# Nanobody substitutions against a LuxR-related regulator

The target is a LuxR C-terminal-related transcriptional regulator from Epilithonimonas, possibly a single domain of it.

Target sequence: MMNFIALWDKFMLVEQKSSICNIKQLKRYPYFYNQLVSSYPELTTGQLQFCAMLRLNFTTKEIANYTNISVRSVETRKNRLRKLMNIPSDVDLNKWMMDF

Starting nanobody, numbered sequentially along the chain: QVQLQESGGGLVQAGGSLRLSCAASGQIDSIKTMGWFRQAPGKEREFVALILRGRGRTYYADSVQGRFTISRDNAETTVYLQMNSLKPEDTAVYYCAASSRPPTFTENLYDYWGQGTQVTVSS

Backbone model:
Amino acid sequence: MMNFIALWDKFMLVEQKSSICNIKQLKRYPYFYNQLVSSYPELTTGQLQFCAMLRLNFTTKEIANYTNISVRSVETRKNRLRKLMNIPSDVDLNKWMMDF
Amino acid sequence: QVQLQESGGGLVQAGGSLRLSCAASGQIDSIKTMGWFRQAPGKEREFVALILRGRGRTYYADSVQGRFTISRDNAETTVYLQMNSLKPEDTAVYYCAASSRPPTFTENLYDYWGQGTQVTVSS
Repeated sequence: MMNFIALWDKFMLVEQKSSICNIKQLKRYPYFYNQLVSSYPELTTGQLQFCAMLRLNFTTKEIANYTNISVRSVETRKNRLRKLMNIPSDVDLNKWMMDF
Repeated sequence: QVQLQESGGGLVQAGGSLRLSCAASGQIDSIKTMGWFRQAPGKEREFVALILRGRGRTYYADSVQGRFTISRDNAETTVYLQMNSLKPEDTAVYYCAASSRPPTFTENLYDYWGQGTQVTVSS
């Protein structure tokens, strides 16, 4: 499993997403990881990577392509995250994760 | 430390409206999220609504979406819950809560709590 720094490096190779890696994003990197682990210590490394992709505003299709899994499997992972974090069904996961 | 003081609870007929207020005092600069939870008799406390300081983004529980509105004053020291189209199922003690953490729907992650204010919706 790729750690958060490795995911960040790989994201920098995605041309369209590199603009998201501005100074504001860099300043929030250690805070996001630490708050996520502190608030939800049960998250697996894979789930932490999934949260990072959501925060970077990856779409379901982009996550599926990046991780080489089906869109259905990504939706299943989204539902599992909602249950674990008590996220209401109408909440946009990308938007909420970016607020984190 | 942060103190939270709720007001505005009471008795109202089904279909009616109430507005709750929560005033925050103390070391509020570290607070990132303010919100409302409620506890009906014999039930666990549940999330109702939250608002982020700064951007003012809001999130709602499915059961209140479209009926309740959370808002704040310009100084961000008072948070309001406008409750419209009230139902008997909304009867509960409503608690104001605040956290220095990122926004969350889980009560255990809120650091500060008010004393609660009773809302009773008669049929």

All structures and binding changes here are computed predictions, not laboratory measurements.

## p.Arg101Gln

Problem: Binder Arg101, in the CDR3 loop, hydrogen-bonds to target Ser38. Can glutamine take over?

Solution: The substitution is predicted to impair binding greatly, and the mutant has no reliable placement on the target. Glutamine can form hydrogen bonds too, so arginine's reach or charge may matter. The starting sequence remains the working design.

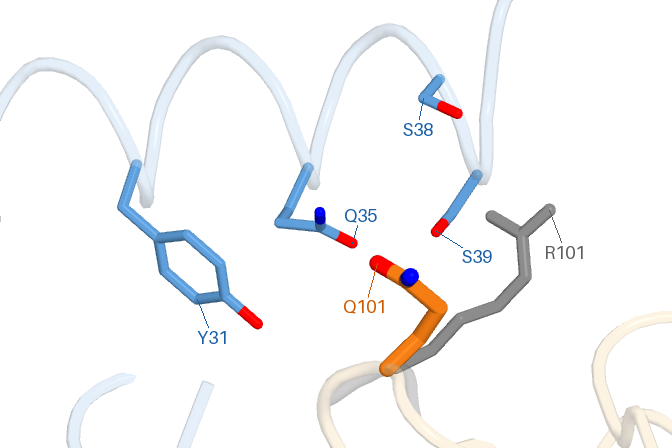
Close-up of p.Arg101Gln overlaid on the earlier pose, with the old side chain gray, the new one orange, and target Tyr31, Gln35, Ser38 and Ser39 blue. These views use one predicted model apiece and draw its polar contacts as dashes; the discussion ignores those that don't recur across predictions.

## p.Lys32Arg and p.Phe105Leu

Problem: Binder Lys32 in CDR1 hydrogen-bonds to target Tyr31, while Phe105 in CDR3 nestles against target Asn86, Ile87, Pro88, Val91 and Trp96. What do two conservative substitutions do?

Solution: Together they are predicted to impair binding severely, leaving no trustworthy pose. Leucine may underfill the largely hydrophobic patch, though this mutant cannot separate the two effects. Neither is kept.

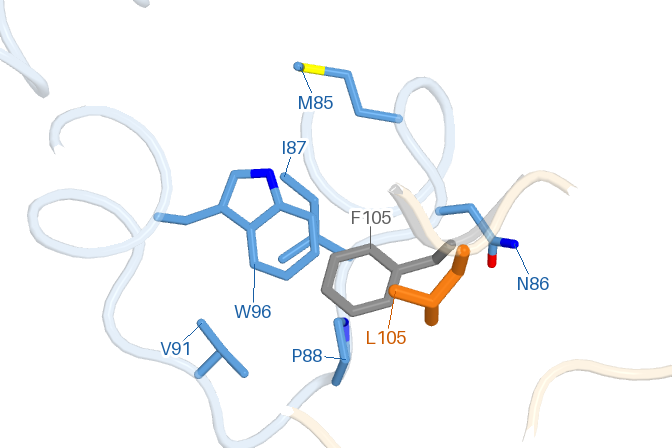
The p.Phe105Leu site with target Asn86, Ile87, Pro88, Val91 and Trp96.

## p.Pro103Asn and p.Leu109Ile

Problem: In CDR3, Pro103 rests against target Trp96 and Asp99, and its backbone hydrogen-bonds to Trp96. Binder Leu109 touches target Ser39 and Tyr40. How do asparagine and isoleucine compare?

Solution: This pair is predicted to impair binding greatly and is dropped. The binder's position becomes uncertain, perhaps because the loop loses proline's rigidity, although isoleucine could contribute.

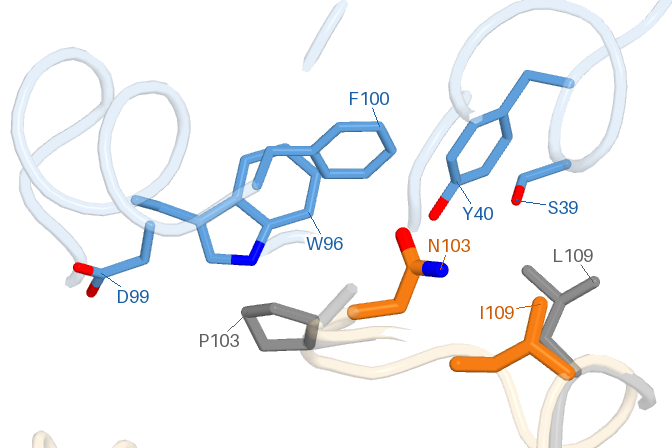
Overlay of p.Pro103Asn and p.Leu109Ile on the earlier pose, with target Ser39, Tyr40, Trp96 and Asp99.

## p.Arg57Ser

Problem: Arg57 in CDR2 forms a salt bridge with target Asp99 and lies against both it and the positively charged target Lys95. What follows from shortening it to serine?

Solution: The substitution is predicted to improve binding greatly, and this mutant becomes the working design. Ser57 hydrogen-bonds to Asp99 without bringing a positive charge near Lys95. Relief from that repulsion plausibly outweighs the lost salt bridge.

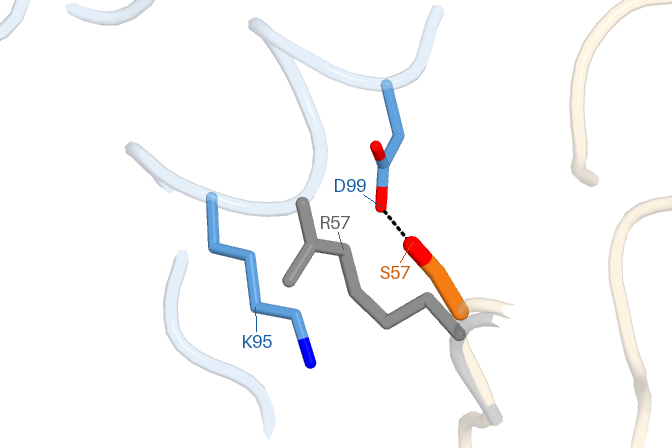
The p.Arg57Ser site beside target Lys95 and Asp99.

## p.Lys32Arg and p.Arg55Lys

Problem: Binder Lys32 hydrogen-bonds to target Tyr31, and Arg55 in CDR2 makes a salt bridge with target Asp99. Does exchanging these basic side chains matter?

Solution: The exchange is predicted to improve binding, and both substitutions join the working design. Arg32 keeps the Tyr31 bond, leans against that residue and reaches the Asp99 backbone, probably helped by its broad guanidinium group. Lys55 retains the salt bridge and adds close contact with Asp99. Either could account for the gain.

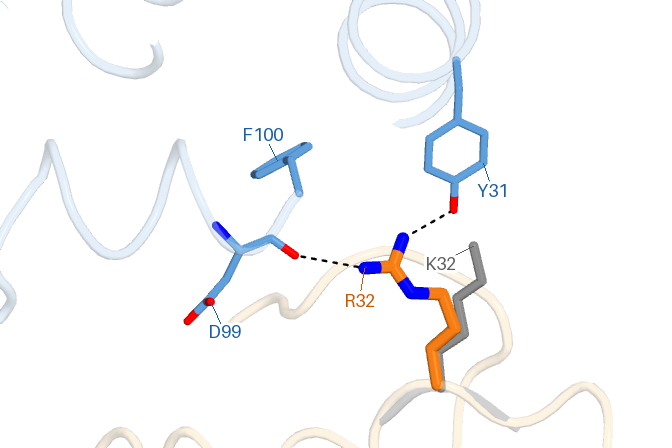
Close-up of p.Lys32Arg with target Tyr31, Asp99 and Phe100.

## p.Ser57Arg and p.Leu109Ile

Problem: Binder Ser57 hydrogen-bonds to target Asp99, and Leu109 touches target Ser39 and Tyr40. What happens when arginine returns alongside an isoleucine?

Solution: The combination is predicted to impair binding, so the working design stands. Arg57 regains its salt bridge but again sits near target Lys95, consistent with repulsion there. Ile109 loses Tyr40, and neighboring CDR3 contacts rearrange, so both substitutions may carry a cost.

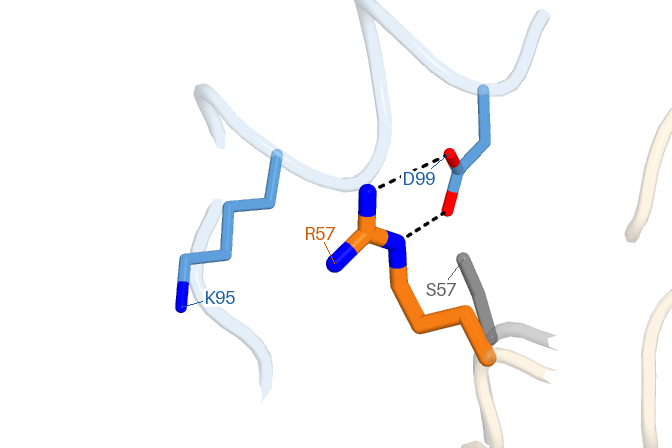
The p.Ser57Arg site with target Lys95 and Asp99.

## p.Thr106Pro

Problem: Thr106 in CDR3 hydrogen-bonds to target Asn86. How does a proline fare here?

Solution: Proline is predicted to impair binding greatly and is not adopted. It touches Asn86 but has no donor group for a hydrogen bond. Binder Arg32 also loses its bonds to target Tyr31 and Asp99, while CDR2 gains contacts with target Lys95, suggesting that the whole binder shifts.

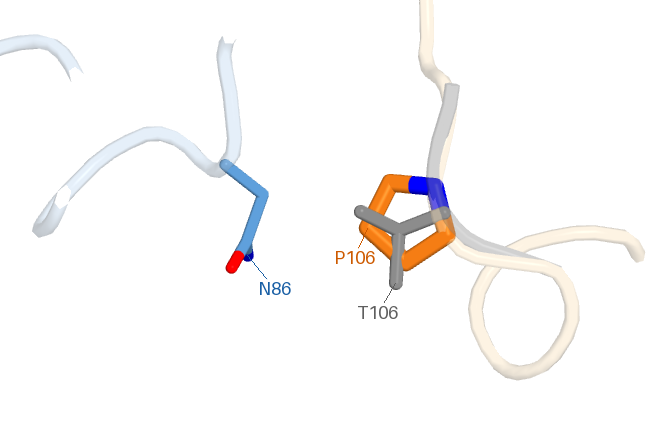
Close-up of p.Thr106Pro and target Asn86, with the old binder overlaid on the new pose.

## p.Pro103Asp and p.Leu109Phe

Problem: Binder Pro103 lies against target Trp96 and Asp99, and Leu109 sits by target Ser39 and Tyr40. What do an acid and an aromatic ring bring?

Solution: They are predicted to impair binding severely, and both are discarded. No dependable pose emerges. Aspartate could repel Asp99 as well as loosen the loop, and phenylalanine's share is unknown.

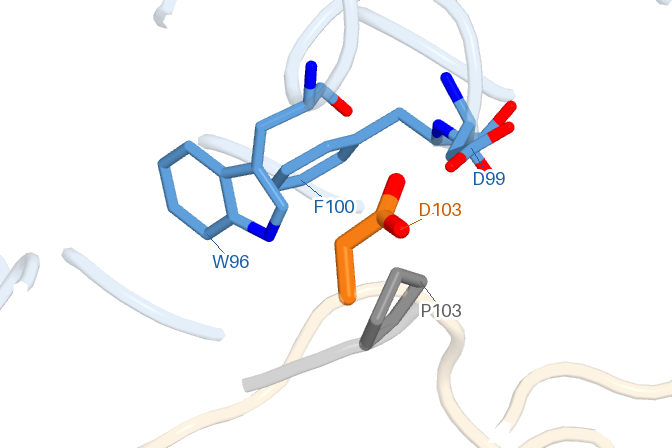
Overlay of p.Pro103Asp on the earlier pose, with target Trp96, Asp99 and Phe100.

## p.Pro102Ile

Problem: Pro102 in CDR3 contacts target Gln35 and Phe100. Will another nonpolar residue serve?

Solution: Isoleucine is predicted to impair binding greatly, so proline stays. Ile102 touches the same partners, but binder Arg101 loses a hydrogen bond that it makes to target Ser39 in the working design. Proline's contribution may lie in shaping the loop.

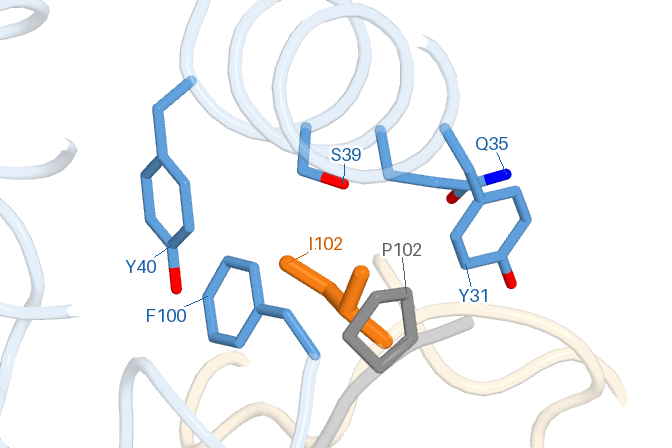
The p.Pro102Ile site with target Tyr31, Gln35, Ser39 and Phe100.

## p.Phe105Tyr

Problem: Binder Phe105 fits among target Asn86, Ile87, Pro88, Val91 and Trp96. What does an added hydroxyl do?

Solution: This small addition is predicted to impair binding greatly and is left behind. Tyr105 no longer touches Val91, and the binder's framework residue Asp62 loses its contact with Pro88 and its hydrogen bonds to target Ser89. The patch seems to need a close, nonpolar fit that the hydroxyl disturbs.

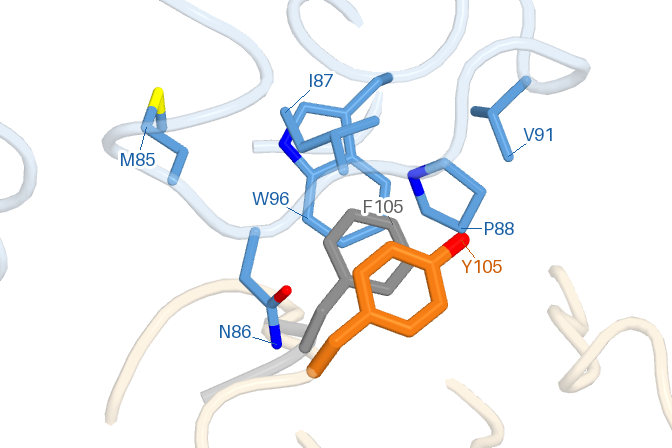
Close-up of p.Phe105Tyr among target Asn86, Ile87, Pro88, Val91 and Trp96.

## p.Lys55Arg and p.Pro103Asn

Problem: Binder Lys55 contacts target Asp99 and forms a salt bridge with it, while Pro103 meets target Trp96 and Asp99. How do arginine and asparagine perform together?

Solution: The pair is predicted to impair binding greatly, leaving the working design unchanged. Arg55 keeps only the salt bridge. Asn103 bonds to the Trp96 backbone and touches target Phe100 in place of Asp99, while binder Arg32 and Asp62 lose contacts. An altered CDR3 shape is plausible, but the reversal at position 55 may also count.

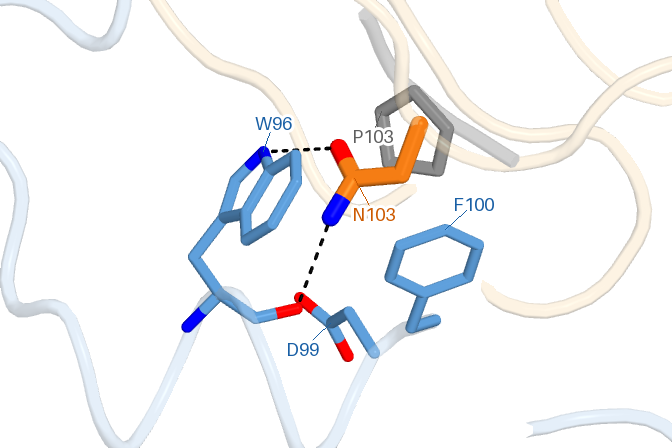
The p.Pro103Asn site with target Trp96, Asp99 and Phe100.

## p.Leu52Phe and p.Thr58Ser

Problem: In CDR2, Leu52 rests on target Asp99, and Thr58 only grazes target Lys95. What comes of enlarging one and trimming the other?

Solution: The substitutions are predicted to impair binding greatly, and neither is retained. Phe52 scarcely reaches Asp99, and Ser58 remains marginal. Binder Arg32 loses its bond to the Asp99 backbone, and Pro103 no longer lies against target Trp96. The bulkier ring may fit poorly, though its effect is not isolated.

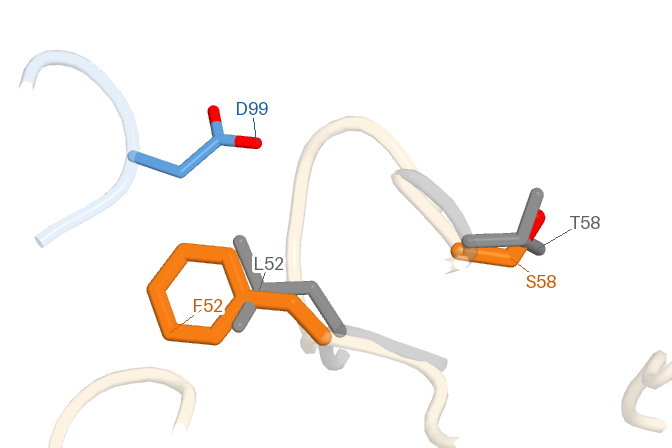
Close-up of p.Leu52Phe and p.Thr58Ser with target Asp99.

## p.Arg32Tyr and p.Phe105Asn

Problem: Binder Arg32 bonds to target Tyr31 and the Asp99 backbone, and Phe105 occupies the patch around target Val91 and Trp96. Can tyrosine and asparagine fill these roles?

Solution: This mutant is predicted to impair binding severely and is set aside without a credible pose. Small, polar asparagine seems ill suited to a hydrophobic patch, and tyrosine may not reproduce arginine's bonds.

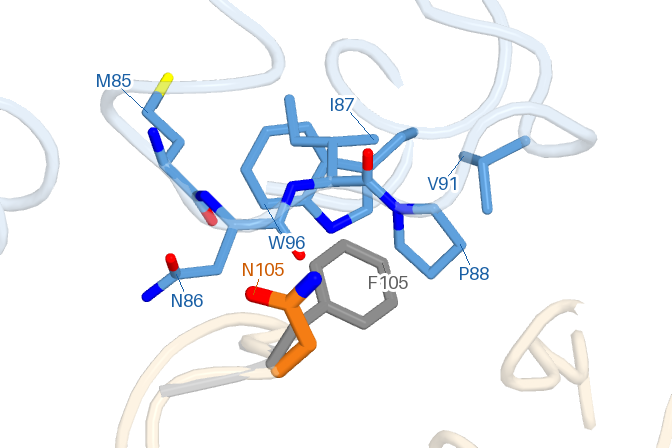
Overlay of p.Phe105Asn on the earlier pose, with target Asn86, Ile87, Pro88, Val91 and Trp96.

## p.Pro102Lys

Problem: Binder Pro102 sits against target Gln35 and Phe100. What does a long, charged side chain do here?

Solution: Lysine is predicted to impair binding, though less than isoleucine, and is not kept. It preserves both contacts and new ones form elsewhere, but binder Arg32, Arg101 and Pro103 lose hydrogen bonds. This again suggests that proline positions its neighbors. The contacts do not clearly explain the milder penalty.

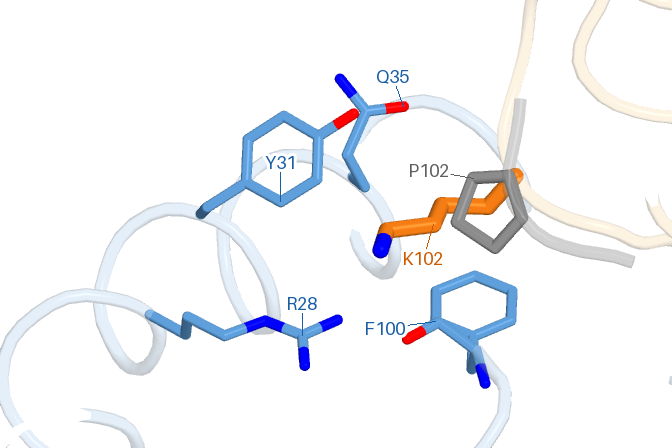
The p.Pro102Lys site with target Arg28, Tyr31, Gln35 and Phe100.

## p.Ser57Arg and p.Pro103Arg

Problem: Binder Ser57 hydrogen-bonds to target Asp99, which Pro103 also touches along with target Trp96. How do two arginines fare near this acidic residue?

Solution: They are predicted to impair binding greatly, and the working design carries on. No convincing pose is found. Possible repulsion from target Lys95 and loss of the proline's shape may outweigh any attraction to Asp99.

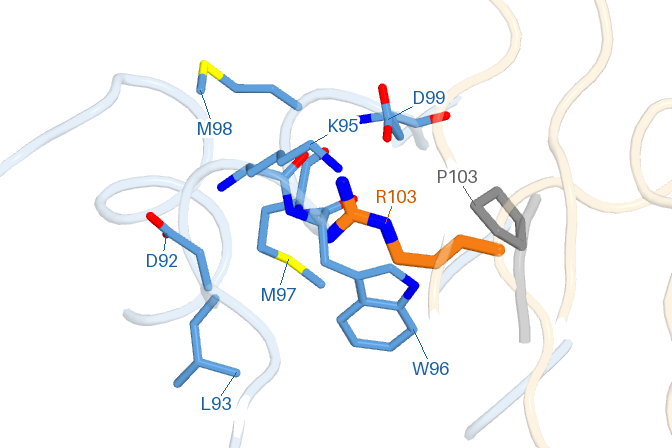
Overlay of p.Pro103Arg on the earlier pose, with target Lys95, Trp96, Met98 and Asp99.

## p.Tyr59Trp and p.Arg101Lys

Problem: Tyr59 in CDR2 lies against target Val91 and Trp96 and hydrogen-bonds to target Asp99. Binder Arg101 bonds to target Ser38 and Ser39. Are similar side chains interchangeable here?

Solution: These substitutions are predicted to impair binding severely and are dropped. The binder's placement is unresolved. Tryptophan lacks tyrosine's hydroxyl and lysine lacks arginine's spread of hydrogen-bond donors, so either might be responsible.

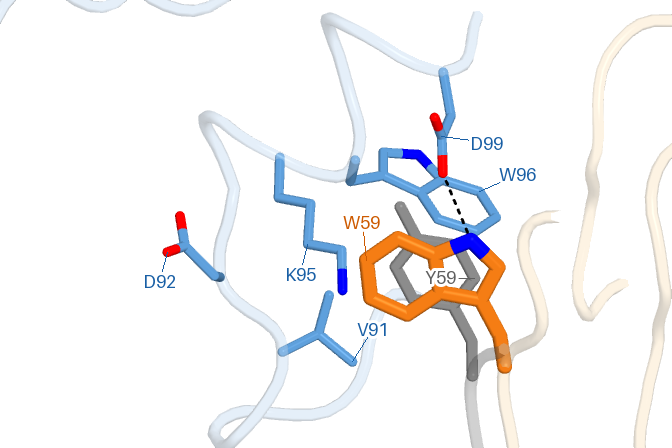
Close-up of p.Tyr59Trp with target Val91, Lys95, Trp96 and Asp99.

## p.Ser99Gly and p.Thr106Arg

Problem: In CDR3, binder Ser99 has no lasting target contact, while Thr106 hydrogen-bonds to target Asn86. What changes with glycine and arginine?

Solution: The pair is predicted to improve binding and enters the working design. Arg106 keeps a bond to Asn86, lies against it and target Tyr40, and reaches target Glu42 for a salt bridge and the Leu84 backbone for a hydrogen bond. That reach probably helps, although Gly99, which also makes no steady contact, could act through loop shape.

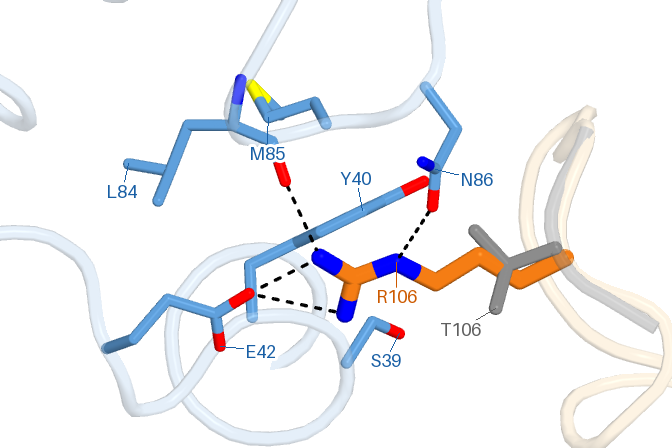
The p.Thr106Arg site with target Tyr40, Glu42, Leu84 and Asn86.

## The resulting design

The best design overall carries p.Lys32Arg, p.Arg55Lys, p.Arg57Ser, p.Ser99Gly and p.Thr106Arg. Together they are predicted to improve binding greatly over the start, with a confidently modelled interface.

Final sequence: QVQLQESGGGLVQAGGSLRLSCAASGQIDSIRTMGWFRQAPGKEREFVALILRGKGSTYYADSVQGRFTISRDNAETTVYLQMNSLKPEDTAVYYCAAGSRPPTFRENLYDYWGQGTQVTVSS

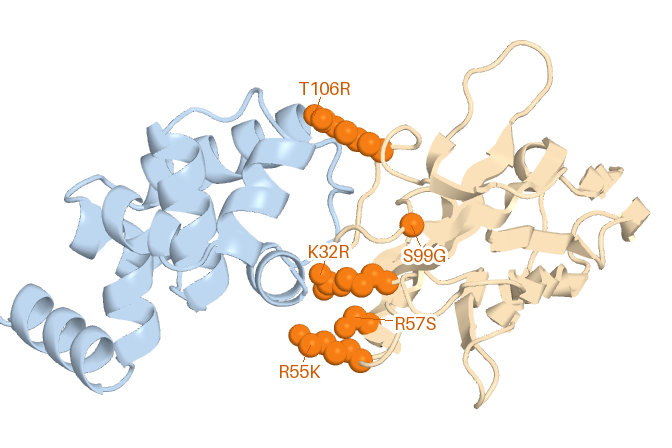
The final complex, with the target pale blue, the binder pale orange and side chains that differ from the start as orange spheres.

## What this target wants from a binder

The predictions favor a well-shaped CDR3, with phenylalanine at binder position 105 against target Pro88, Val91 and Trp96, and prolines at 102 and 103. Adding a hydroxyl to Phe105 or replacing Pro102 is costly on its own. Every mutant replacing Pro103 also fares poorly, though always with a second substitution.

At polar sites, they favor long side chains with several hydrogen-bond donors. Binder Arg101 meets target Ser38 and Ser39, Arg32 links target Tyr31 and Asp99, and Arg106 reaches target Glu42, Leu84 and Asn86. Support for the last two comes from paired substitutions.

Around target Asp99, the modelled interface uses binder Leu52 for packing, Lys55 for a salt bridge, and Ser57 and Tyr59 for hydrogen bonds. The predictions favor keeping position 57 small and neutral, and avoiding both a positive charge beside target Lys95 and a proline at binder position 106.